Student: The target is an EthD family reductase from a Chloroflexota bacterium, with this sequence: MYKLTILFRTPPDIAKFEDDWALKFVPFVEAMPGVQRIEVSHIDGGPAGPSEFYKMHEVYFETREAMDKAMNSEKGTRAGFALQAIAKGLFTLLFAHTLEDAPRPTGTPPETQTPNSKDRISNS

The starting minibinder is: SILFLFESPDYPPEYVVKKVKSREQAEMLLEIAREAREEFKDDDEEVREWFKEAEELLEELRRR

A model of the two together, with the target as the first chain:
Amino acid sequence: MYKLTILFRTPPDIAKFEDDWALKFVPFVEAMPGVQRIEVSHIDGGPAGPSEFYKMHEVYFETREAMDKAMNSEKGTRAGFALQAIAKGLFTLLFAHTLEDAPRPTGTPPETQTPNSKDRISNS
Amino acid sequence: SILFLFESPDYPPEYVVKKVKSREQAEMLLEIAREAREEFKDDDEEVREWFKEAEELLEELRRR
């Protein structure tokens, strides 16, 4: 899989940022075409205590091409303008392929897996 | 592509206009920029000026 990772630095007004992020940014991100999965993490710091990073927002796509199409879509464009408005000077974007997505067999998923559907290897 | 909006927090609006590849894309971006300017009109002056400049540049590009 391929992903867009957004690293947010600590905003000067956390309450305002959280409201803007949730109300004005997230809905457009979730509505982009081709989004497979979204992970949001609050960053609690690092080994030396506080970190300059506050939140990590990761958006997964099947391929780099799918990510590029999503970002250039109407919803992706609206997300981008919202990002500039809510977090100007406070974010970094990273484009990455995931190394945890080993080449998958096409077709039939493995017959025997753990009963937890979340832990099953997703076959597609 | 519009991807440059996401890469640099200090990207000036001119970079968006330079990456526009078609009149149709310019029309879409202009409409979205106008809506964003209204939505964020009560934000910091820096944010308002960014959208104002983006709108003005996209308007000029649309006329070409």

Tutor: Every structure and binding outcome here comes from computation, not from experiment.

Student: What does p.Asp10Glu do, in a loop of the binder?

Tutor: It is predicted to be neutral, so the starting design remains the template, the best design so far. Asp10 only grazes the target's Lys88. Glutamate keeps the charge with a longer reach, but the variant has no reliable pose from which to read contacts.

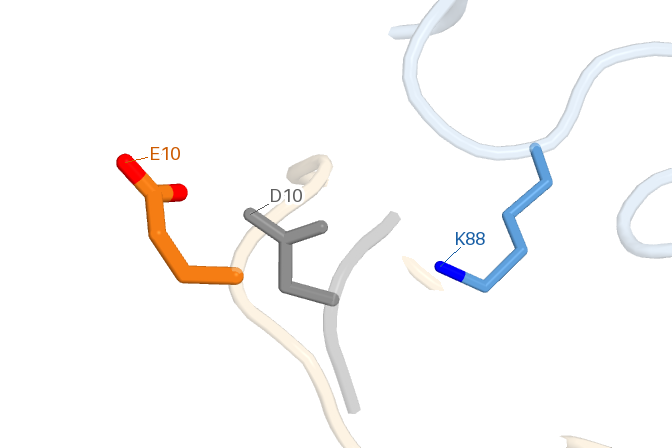
The p.Asp10Glu site near target Lys88, with the old side chain in gray, the new one in orange and target residues in blue. Only one of the repeated predictions is pictured each time, with dashes for its possible hydrogen bonds; the description keeps to bonds found in a majority of the models.

Student: And p.Phe51Ser, in the binder's third helix?

Tutor: That comes out behind in the prediction. Phe51 rests against the target's Phe81 and Ala85. The variant cannot be placed with confidence, but a small, polar serine probably leaves that hydrophobic patch uncovered.

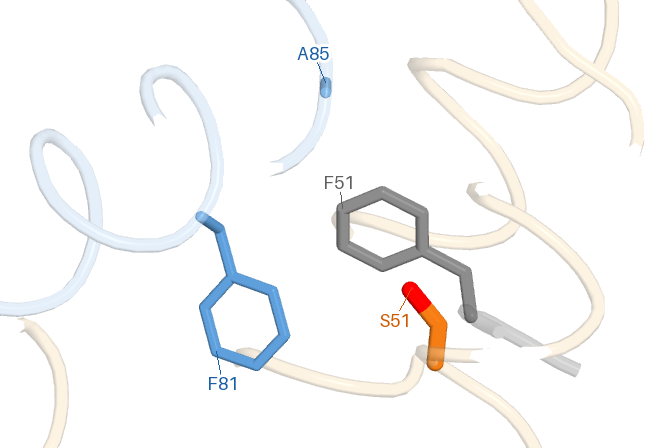
The p.Phe51Ser site with target Phe81 and Ala85.

Student: What about p.Phe40Leu, in the second helix?

Tutor: It is predicted to be deleterious. Phe40 lies against the target's Lys24, Ala82, Ala85 and Ile86. The variant's pose is uncertain. Leucine is still hydrophobic, so the ring's size and flat shape may be what matters.

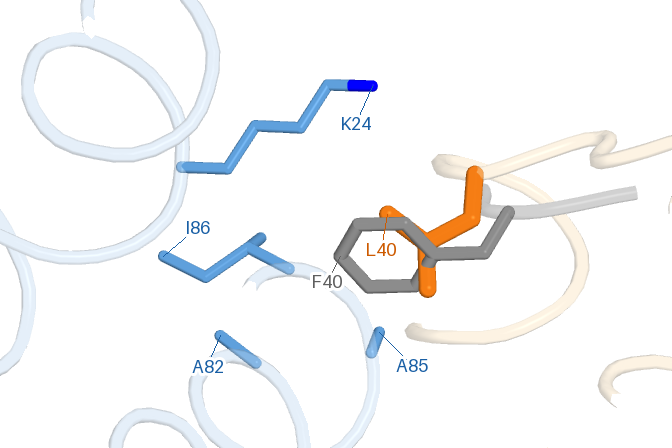
The p.Phe40Leu variant laid onto the template's pose, with target Lys24, Ala82, Ala85 and Ile86.

Student: How does p.Glu7Pro fare, in the N-terminal loop?

Tutor: It comes out ahead in the prediction and becomes the template. Glu7 hardly reaches the target's Leu93, whereas Pro7 sits against target Phe81 and Gln84. The pose shifts: binder Phe4 picks up target Met71 and Leu93, while binder Phe6 leaves Met71 and Gly80. Proline restricts the backbone and removes a charge, which may help the loop settle on this largely nonpolar surface.

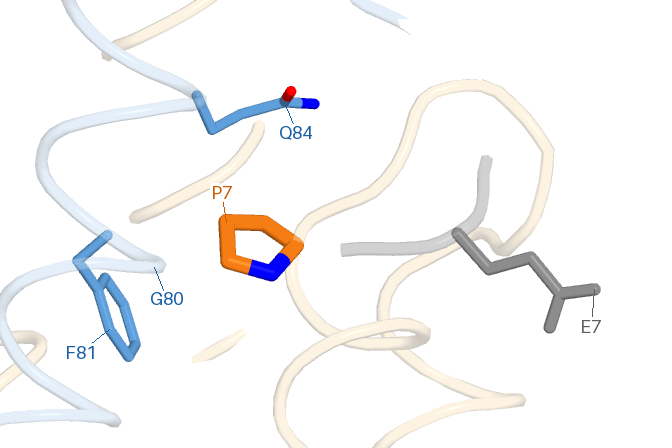
The p.Glu7Pro site with target Gly80, Phe81 and Gln84, the old binder laid onto the new pose.

Student: What happens with p.Leu3Ala, in the same loop?

Tutor: This variant is expected to be a weaker binder than the new template. Leu3 only brushes the target's Met71, Asn72 and Thr77, and the alanine variant has no dependable pose. Such light contacts do little to explain the loss.

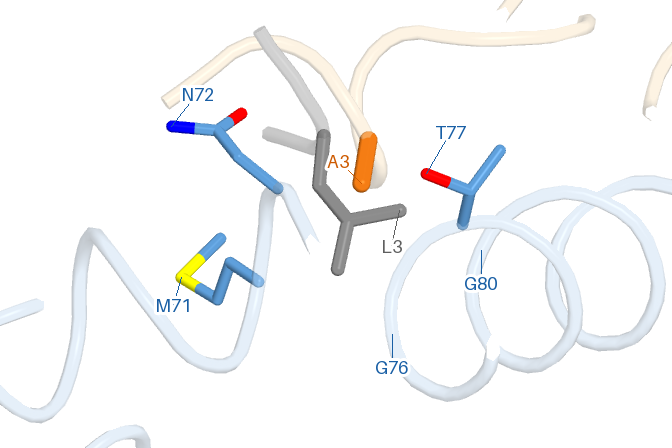
The p.Leu3Ala site with nearby target residues, including Met71, Asn72 and Thr77.

Student: And p.Leu3Val?

Tutor: It comes out far behind in the prediction, again without a trustworthy pose. Valine is larger than alanine yet fares worse, so lost bulk cannot be the whole story. Its branching next to the backbone may suit the loop poorly.

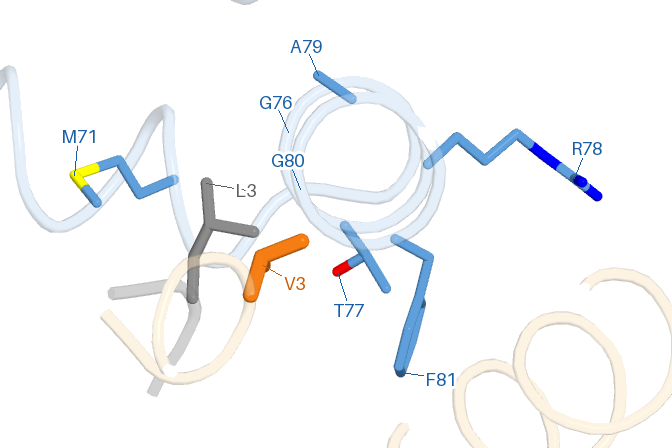
The p.Leu3Val site with nearby target residues, including Met71, Thr77 and Phe81.

Student: What of the next loop position, with p.Phe4Tyr?

Tutor: The mutation is predicted to be harmful. Binder Phe4 nestles against the target's Leu4, Met71 and Leu93. The variant's placement is unresolved, but tyrosine's hydroxyl would add bulk and polarity among greasy side chains, a plausible cost.

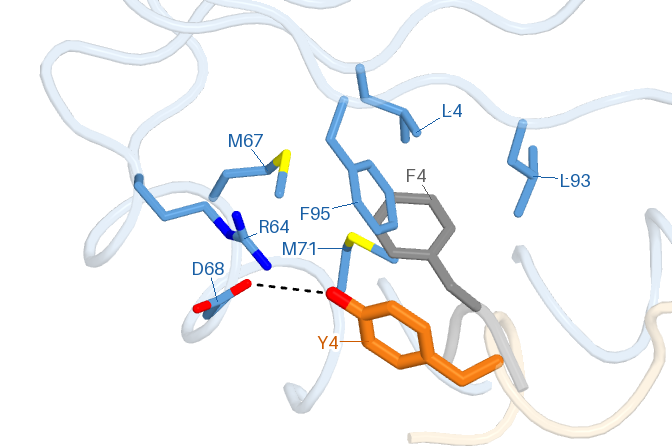
The p.Phe4Tyr site with surrounding target residues, including Leu4, Met71 and Leu93.

Student: How about p.Glu31Lys, in the second helix?

Tutor: It is predicted to be strongly beneficial, and joins Pro7 in the template. Neither residue makes a lasting target contact in this comparison. Elsewhere, binder Ala36 gains target Arg78 and binder Glu39 forms a backbone hydrogen bond with target Lys24, while Pro7 loses its packing. Reversing the charge may ease the helix's approach to the target's acidic Glu74, but that is an inference.

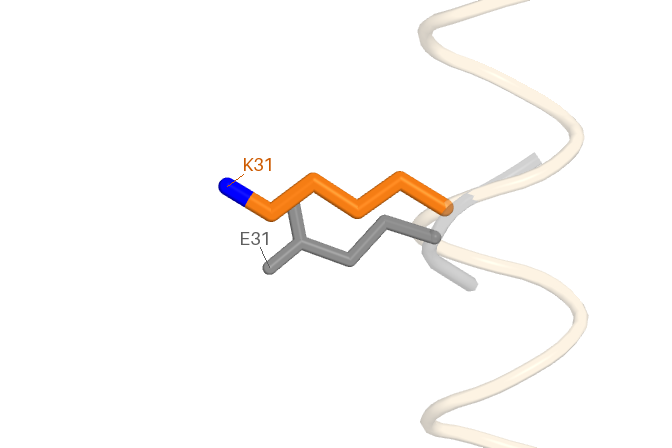
The p.Glu31Lys site, with no target residue close enough to draw.

Student: What does p.Phe4Trp do in that background?

Tutor: It comes out behind in the prediction. In this template's model, binder Phe4 merely skims target Gly80. Trp4 reaches the target's Leu4, Phe25, Met32, Met71, Gly76, Ala79, Gly80, Leu83 and Leu93, and hydrogen-bonds to the backbone of Met71 and Gly76. Those contacts do not explain the result: a fuller pocket need not mean a better design.

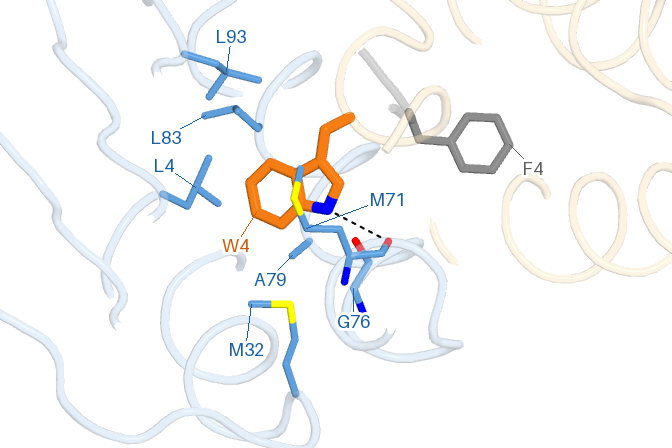
The p.Phe4Trp site with target residues including Met71, Gly76, Leu83 and Leu93.

Student: And p.Ile32Val, in the second helix?

Tutor: That is predicted to be helpful, so Val32 enters the template. Both side chains lie against the target's Glu74, Thr77, Arg78 and Phe81. Losing a methyl group may let the binder seat more comfortably. Its Leu3 gains target Asn72, Phe4 gains Gly76 and Pro7 regains Phe81, although its Asp43 loses a salt bridge to target Lys16.

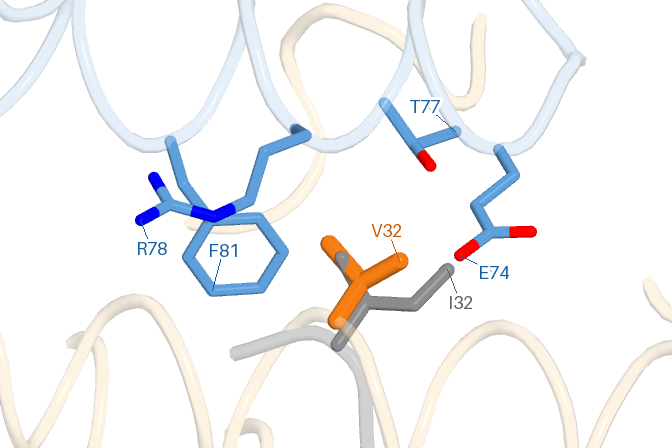
The p.Ile32Val site with target Glu74, Thr77, Arg78 and Phe81.

Student: With Val32 in place, how does p.Phe4Trp fare?

Tutor: It is expected to be a much weaker binder. Binder Phe4 now sits among the target's Met71, Gly76, Ala79, Gly80, Leu83 and Leu93. Tryptophan keeps these and adds deeper contacts and hydrogen bonds, but binder Leu3 loses its packing on target Asn72, and binder Leu5 leaves target Phe91. The bigger ring may enter at the expense of the surrounding loop.

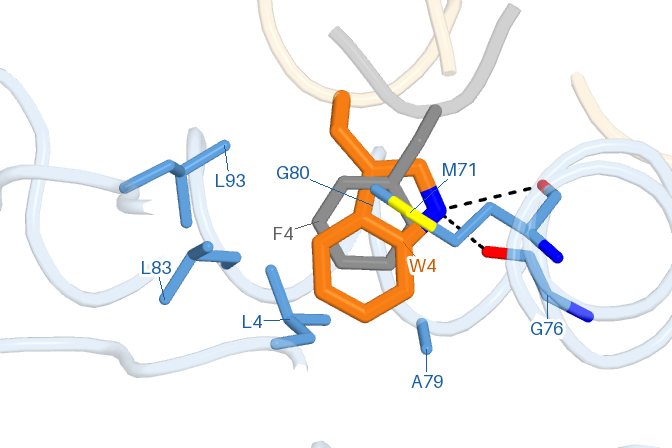
The p.Phe4Trp site in the Val32 template, with target residues including Met71, Ala79, Leu83 and Leu93.

Student: What about p.Phe6Val, further along that loop?

Tutor: It is predicted to be highly deleterious. Phe6 leans on the target's Phe81, while Val6 scarcely meets target Gln84 and Phe91. Binder Phe4 also loses target Ala79, Leu83 and Leu93, suggesting that the ring at position 6 helps hold it in its pocket.

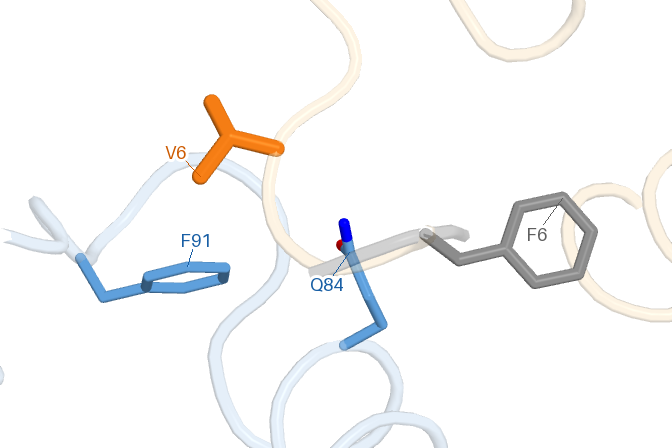
The p.Phe6Val site with target Gln84 and Phe91, the old binder laid onto the new pose.

Student: And p.Ala33Gln, in the second helix?

Tutor: The variant falls far behind in the prediction. Both residues touch the target's Phe81, but with glutamine, binder Pro7 loses that ring and binder Asp44 loses its salt bridge to target Lys88. A longer, polar side chain probably crowds a spot that alanine fits.

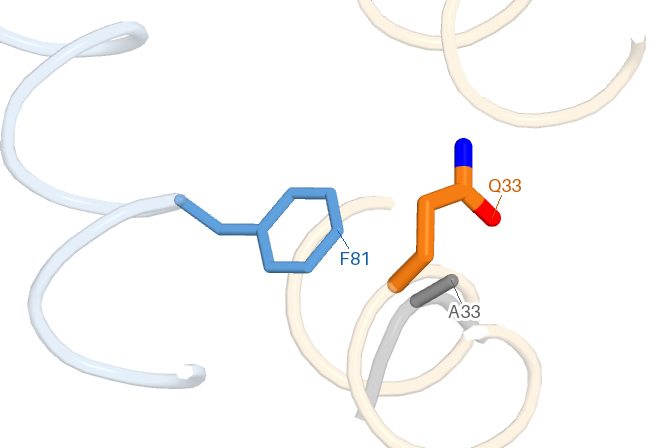
The p.Ala33Gln site with target Phe81.

Student: What does p.Leu5Lys do, in the N-terminal loop?

Tutor: It is predicted to be very harmful. Leu5 covers Phe91 and Leu93 on a target strand, whereas Lys5 finds no stable partner. Binder Phe4 and Pro7 lose contacts too. A charged tip is likely a poor match for that hydrophobic surface.

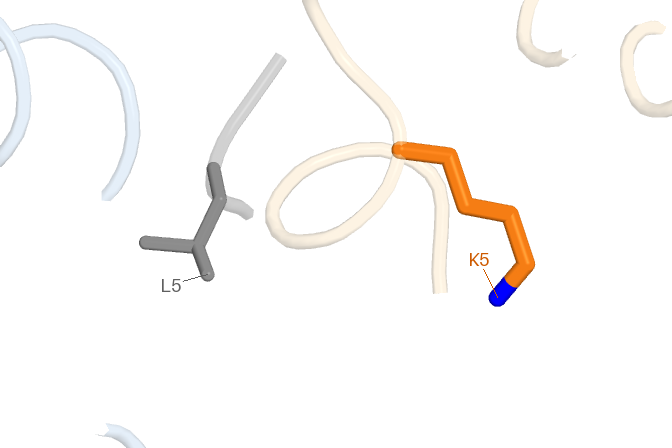
The p.Leu5Lys site, the old binder laid onto the new pose, with no target residue close enough to draw.

Student: How does p.Leu3Ala behave in the current template?

Tutor: It comes out far behind in the prediction. Leu3 now rests on the target's Asn72 and makes a backbone hydrogen bond with it. Ala3 instead lies against target Thr77 and Phe81, and binder Leu5 loses target Phe91 and Leu93. Given the earlier alanine and valine results, leucine may help keep the loop aligned.

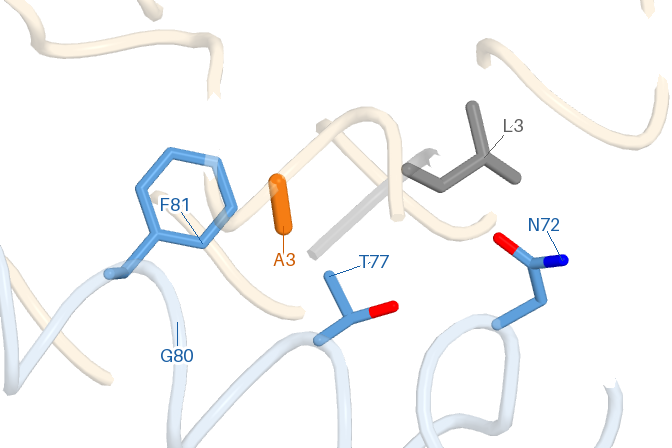
The p.Leu3Ala site with target Asn72, Thr77, Gly80 and Phe81.

Student: And p.Lys19Ala, in the first helix?

Tutor: It is predicted to be harmless, with no real gain, so the template stays. Neither side chain engages the target consistently, which fits the lack of effect.

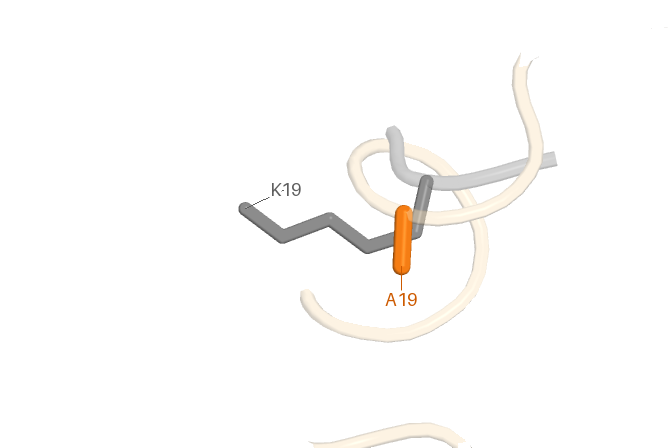
The p.Lys19Ala site, with no target residue near enough to show.

Student: Which design is best overall?

Tutor: The one carrying p.Glu7Pro, p.Glu31Lys and p.Ile32Val. It has a confidently modelled interface and is expected to be a much stronger binder than the starting design. Its sequence is: SILFLFPSPDYPPEYVVKKVKSREQAEMLLKVAREAREEFKDDDEEVREWFKEAEELLEELRRR

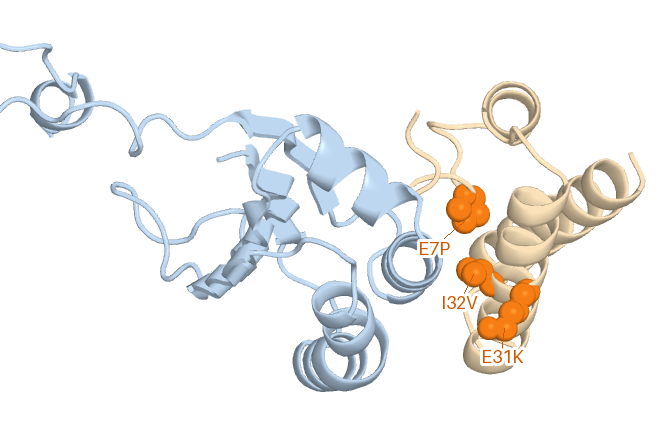
The whole final complex, with the target in pale blue, the binder in pale orange and the side chains that differ from the start as orange spheres.

Student: So what does this target want from a binder?

Tutor: The predictions favor hydrophobic cover around the target's Phe81, supplied by binder Phe6, Pro7, Val32, Ala33 and Phe51. They favor rings at positions 6 and 51, proline at 7, and compact side chains at 32 and 33. Binder Phe40 extends that cover to target Ala85 and Ile86.

In the binder's loop, they favor Leu3 at target Asn72, Phe4 in the pocket lined by target Met71, Leu83 and Leu93, and Leu5 over target Phe91 and Leu93.

Around the edge, the final model pairs opposite charges: binder Lys31 now bridges to target Glu74, binder Glu35 and Glu39 to target Arg78, and binder Asp44 and Glu46 to target Lys88. Of these binder positions, only 31 is tested by a mutation.

The predictions argue against shortening Leu3, enlarging Phe4, putting a charge at position 5, putting a long polar side chain at 33, or giving up the rings at 6, 40 and 51.